Target: DUF2922 domain-containing protein from Lactobacillales, with the sequence MLKIKYENGGGTESIEYKSAADFLANQRLEVPDLEDYYKIVDVTLDGKPVELKDKTIIGLYKKFDNEDD

Starting antibody Fv, its heavy chain (HC) and light chain (LC) each numbered sequentially: VH: EVQLVESGGGLVKPGGSLKLSCTASGFSLDRKHMSWVRQTPEKRLEWVAFIGGPDDETYYPDTVKGRFTISRDNAENTLYLQMSSLKSEDTAIYYCARIRLYSFSYWGLGTTLTVSS VL: DIQMTQSPSSLSASLGGRVTITCKASQDIDDILAWYQHKPGKGPRLLIHYASTLQPGIPSRFSGSGSGRDYSFSISNLEPEDVATYYCLQMYEGPSFGAGTKLELK

All structures and binding outcomes here are computed predictions, and none comes from an assay.

The first mutant makes HC K32R + LC Y50W + LC S52G in the starting design, which is the parent until a mutant outperforms it. HC K32 rests against target E35, LC Y50 lies along target K62, D65 and N66 and hydrogen-bonds to N66, and LC S52 grazes target D69. The mutant is predicted to underperform the parent. HC R32 gains a salt bridge to E35, but LC W50 shifts onto target I58, Y61 and K62. Losing D65 and N66 may outweigh the new bridge, though the changes cannot be separated.

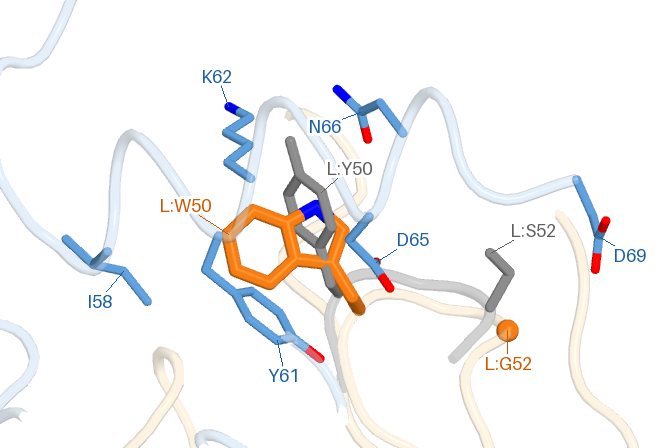
LC Y50W + LC S52G, with old side chains in gray, new ones in orange, and target I58, Y61, K62, D65, N66 and D69 in blue. The close-ups each come from a single predicted structure, whose polar contacts are dashed; the text goes by what most predictions agree on, which may be fewer bonds.

HC G53Y + HC L101M + HC Y106D alters two residues with faint contacts, G53 at target Y37 and Y106 at target E30, along with L101, which touches target Y61 and makes a backbone hydrogen bond to target D36. The predicted hold is neither tighter nor looser, so the parent stays. HC M101 keeps both contacts and adds target I58, and HC Y53 meets Y37. HC D106 makes no lasting contact, and HC R98 trades its salt bridge with target E35 for a bond to the E30 backbone. Gains and losses may cancel.

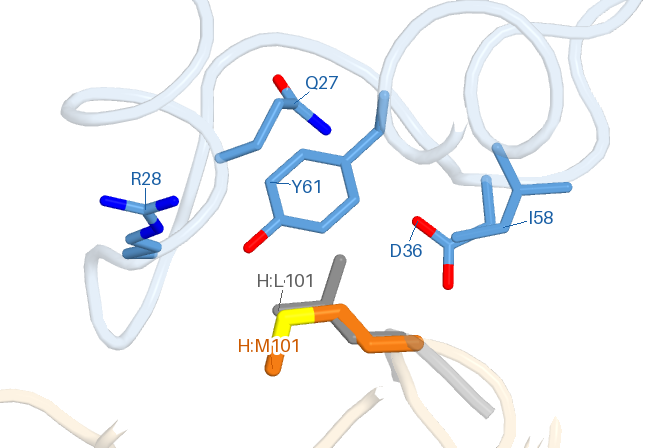
HC L101M beside target Q27, R28, D36, I58 and Y61.

HC Y102G + LC D30E + LC Y50R replaces the tyrosine on target I58, an aspartate salt-bridged to target K62, and the tyrosine along target K62, D65 and N66. The prediction is a far worse binder. The mutant cannot be placed reliably on the target, so its contacts are unknown. Removing two aromatic rings from the target's helical surface is a plausible cause.

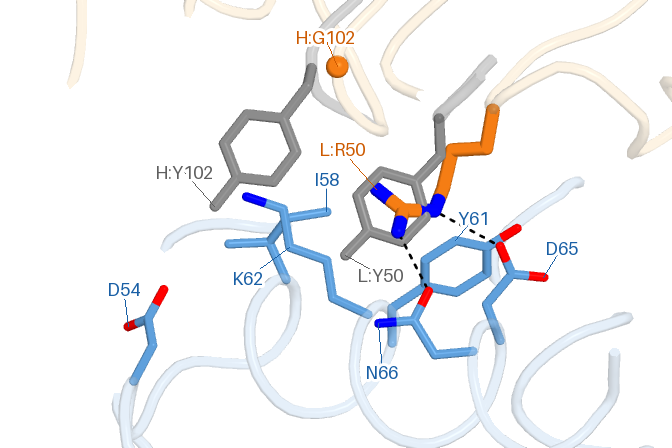
LC Y50R + HC Y102G near target I58, Y61, K62, D65 and N66.

LC T53R replaces a threonine that touches and hydrogen-bonds to target D65. This change compromises the predicted affinity. The arginine forms salt bridges with target D65 and D69 but also approaches the positive target R28, and HC R31 loses its backbone hydrogen bond to target Y37. The repulsion and the lost bond may cost more than the bridges return.

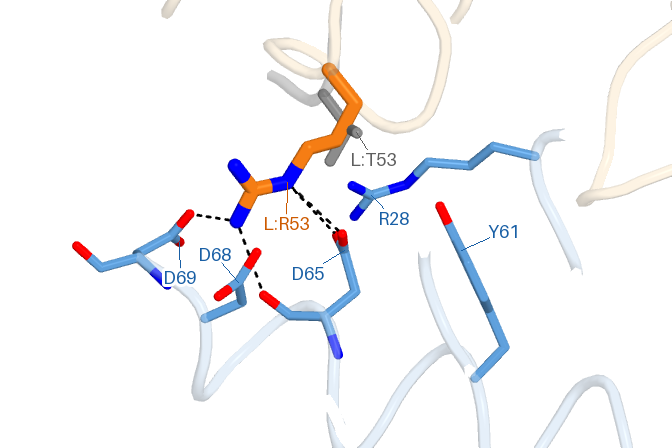
LC T53R among target R28, Y61, D65, D68 and D69.

The parent is next modified through HC R100D + HC L101N + LC S52A. HC R100 bonds to the backbone of target Q27, lies against P32 and pairs with D36. HC L101 contacts target D36 and Y61, and LC S52 skims target D69. Computed affinity falls steeply, and no dependable binding mode emerges. An aspartate would probably repel D36, and asparagine is a poor substitute for leucine against an aromatic ring.

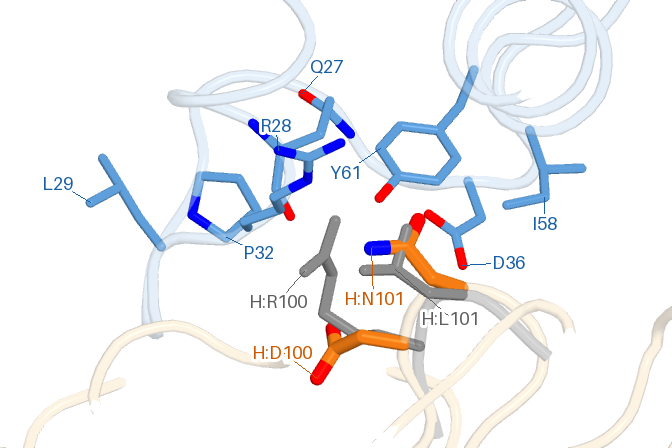
HC R100D + HC L101N overlaid on the parent's pose, near target Q27, P32, D36 and Y61.

HC G53D adds a side chain where glycine only brushes target Y37. The mutant's predicted affinity stays about level with the parent's, and the change is not kept. The aspartate rests against Y37, as tyrosine did here earlier, which suggests that extra side-chain contact at this spot is worth little.

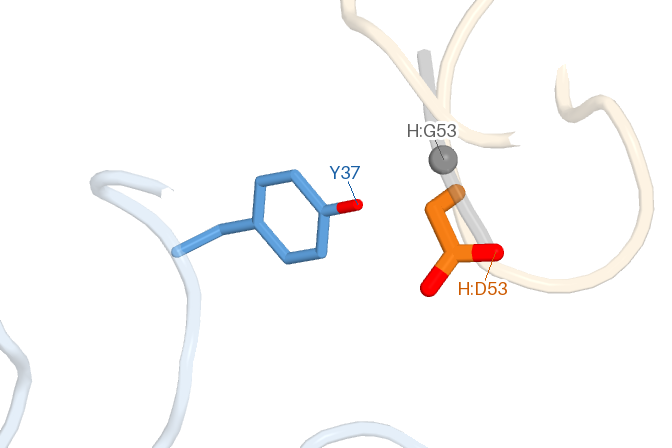
HC G53D next to target Y37.

HC L101Q + LC I32W + LC H49W changes two neighbours of target Y61, the leucine that touches it and the histidine that hydrogen-bonds to it, plus an isoleucine at the edge of target K62. The mutant is predicted to underperform the parent by a wide margin. Its position on the target is uncertain. A polar glutamine and a bulky tryptophan may together spoil the fit around Y61.

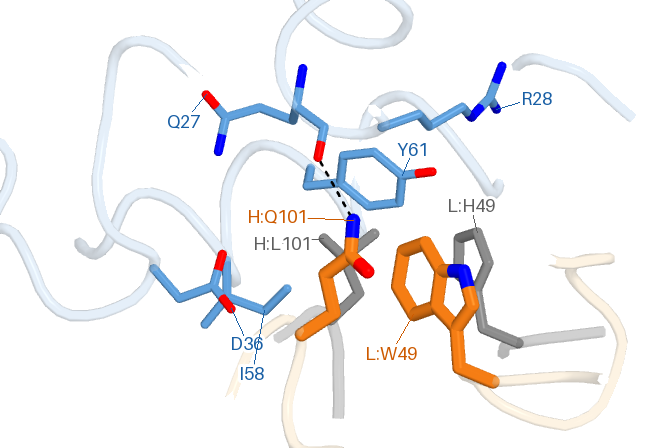
HC L101Q + LC H49W with target Q27, R28, D36, I58 and Y61.

HC R31Y replaces an arginine whose contact is a backbone hydrogen bond to target Y37. The modelled hold is looser. The new ring lies against Y37, but the hydrogen bond is gone, and ring contact seems not to make up for it.

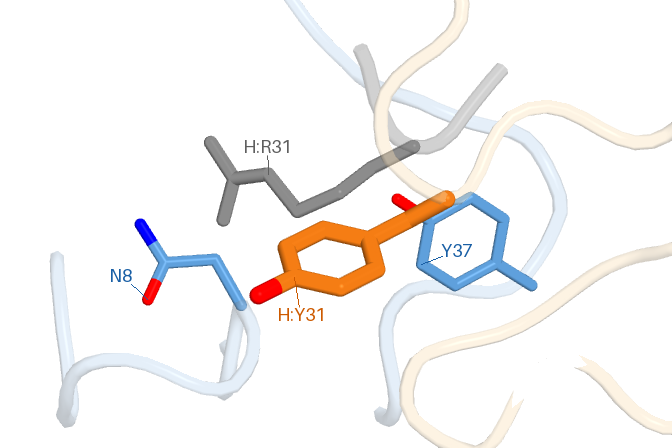
HC R31Y near target N8 and Y37.

HC K32D reverses the charge of the lysine resting on target E35. The prediction is a worse binder. The aspartate sits close to E35, and HC R31 again loses its bond to target Y37. Repulsion between the carboxylates probably unsettles this loop.

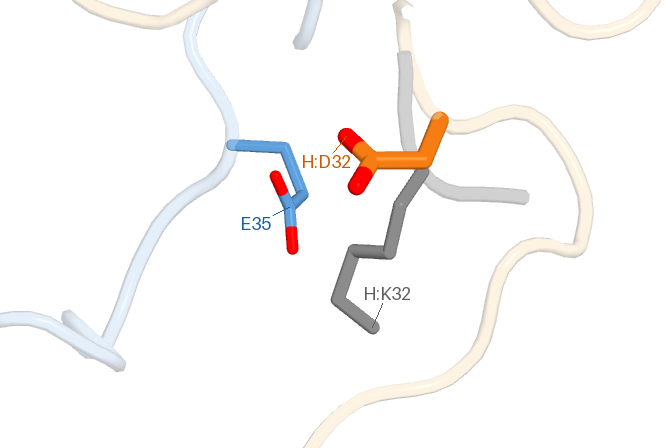
HC K32D beside target E35.

HC G53R + HC L101N + HC Y102I alters the glycine near target Y37, the leucine at target D36 and Y61, and the tyrosine on target I58. Together these changes severely compromise the predicted affinity. There is no trustworthy structure to read, but weaker hydrophobic contact with I58 and Y61 would fit the earlier mutants at HC 101 and 102.

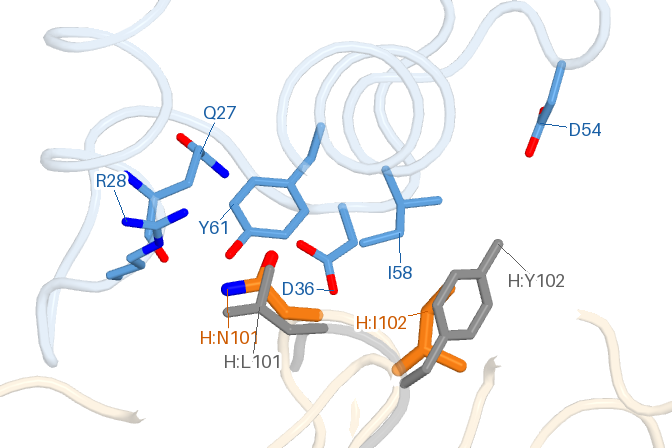
HC L101N + HC Y102I overlaid on the parent's pose, near target R28, D36, I58 and Y61.

Another mutant modifies the parent through HC P54V + HC Y102P + LC D30E. The original residues touch target Y37, I58 and K62, respectively. Computed affinity falls sharply, and the binding mode is unresolved. Proline removes the aromatic ring and may distort the loop. Each replacement of HC Y102 so far accompanies a large loss, though always alongside other changes.

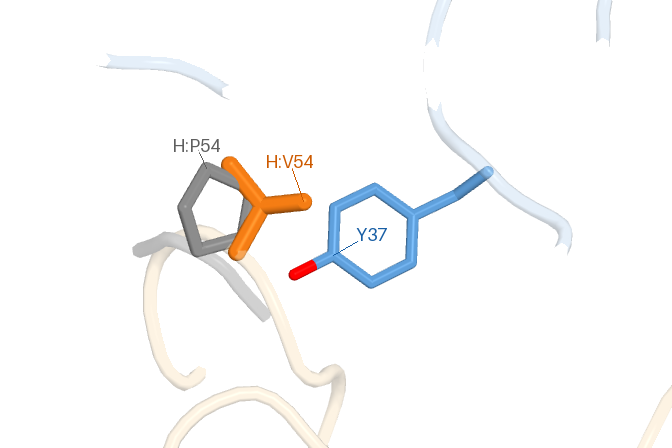
HC P54V overlaid on the parent's pose, beside target Y37.

HC R100T + HC L101F + LC Y50W replaces the arginine reaching target Q27, P32 and D36, the leucine on target Y61, and the tyrosine bonded to target N66. The mutant's predicted affinity sinks below the parent's. HC F101 keeps the backbone bond to D36 and spreads over target R28, I58 and Y61, but HC T100 hardly reaches D36. LC W50 again leaves target D65 and N66, and LC H49 loses Y61. The two larger rings may crowd out the histidine, adding to the cost of the missing arginine.

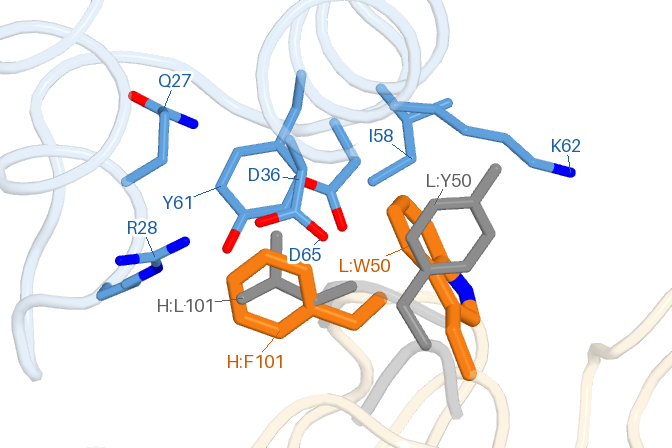
HC L101F + LC Y50W with target R28, D36, I58, Y61, K62 and D65.

HC R31G removes the side chain from the residue that makes a backbone hydrogen bond to target Y37. The mutant is predicted to outperform the parent and becomes the new parent. Glycine keeps the bond that tyrosine lost and adds no contact, so contacts alone do not explain the gain. A more flexible backbone may settle more easily against Y37.

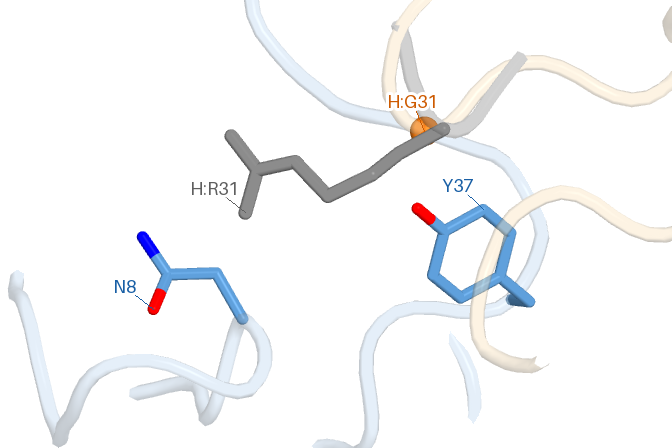
HC R31G near target N8 and Y37.

On this parent, HC H33D + HC P54K + LC I32D changes two residues lying against target Y37 and an isoleucine with no stable contact. The predicted hold is about the same, and the changes are dropped. LC D32 forms a salt bridge with target K62, HC K54 stays on Y37, and HC G53 gains a backbone bond to it. HC D33 keeps only slight contact with target E35 and Y37, while HC R100 loses its bridge to target D36 and bonds to the L29 backbone. These exchanges appear to balance.

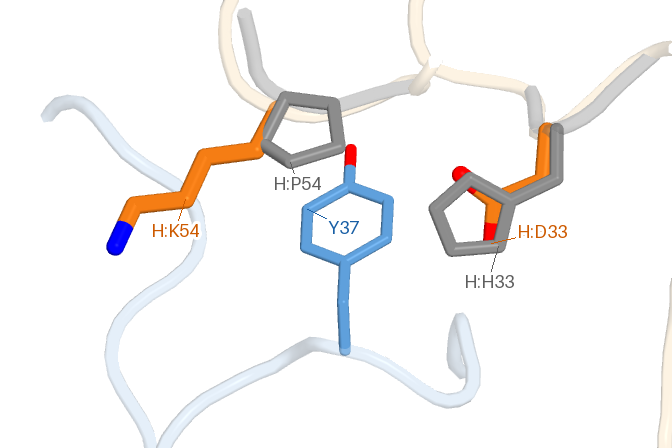
HC H33D + HC P54K around target Y37.

HC P54K + HC R98N + HC Y106L replaces the proline on target Y37, the arginine paired with target E35, and a tyrosine that in this parent touches target E30 and bonds to its backbone. The prediction is a better binder, and all three changes are kept. HC K54 lies against Y37, despite the nearby like charge of target K39. HC N98 has no lasting contact, and HC L106 only grazes E30. Elsewhere, HC V2 and F27 now meet target V31, and HC G53 gains a backbone bond to Y37, as in the other P54K mutant. These indirect gains may explain the result, but no single change can be credited.

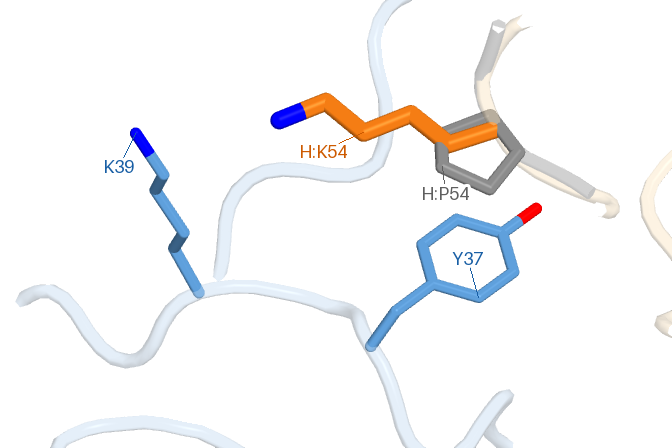
HC P54K with target Y37 and K39.

The best design overall carries HC R31G + HC P54K + HC R98N + HC Y106L. It is predicted to bind far better than the starting design, with a confidently modelled interface.

Its sequence: VH: EVQLVESGGGLVKPGGSLKLSCTASGFSLDGKHMSWVRQTPEKRLEWVAFIGGKDDETYYPDTVKGRFTISRDNAENTLYLQMSSLKSEDTAIYYCANIRLYSFSLWGLGTTLTVSS VL: DIQMTQSPSSLSASLGGRVTITCKASQDIDDILAWYQHKPGKGPRLLIHYASTLQPGIPSRFSGSGSGRDYSFSISNLEPEDVATYYCLQMYEGPSFGAGTKLELK

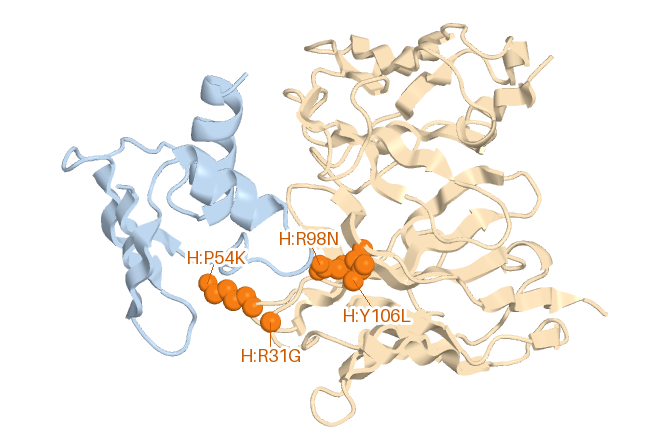
The final complex, with the target in pale blue, the binder in pale orange, and side chains that differ from the start as orange spheres.

For this target, the predictions favor keeping the centre of the third HC loop: arginine at HC 100 for target Q27, L29 and P32, a hydrophobic residue such as leucine or methionine at HC 101 for target Y61, and tyrosine at HC 102 for target I58. They also favor LC H49, Y50 and T53 against target Y61, K62 and D65. Apart from LC T53, these preferences rest on combined changes. Around target Y37 they favor backbone hydrogen bonds, made by glycines at HC 31 and 53, over added side-chain contact. A positive residue at HC 32 suits target E35, and hydrophobic HC V2 and F27 suit target V31, while the HC R98 salt bridge appears dispensable.

The predictions disfavor acidic residues at HC 32 or 100, polar amides at HC 101, tyrosine at HC 31, tryptophan at LC 49 or 50, and arginine at LC 53, even though it adds salt bridges.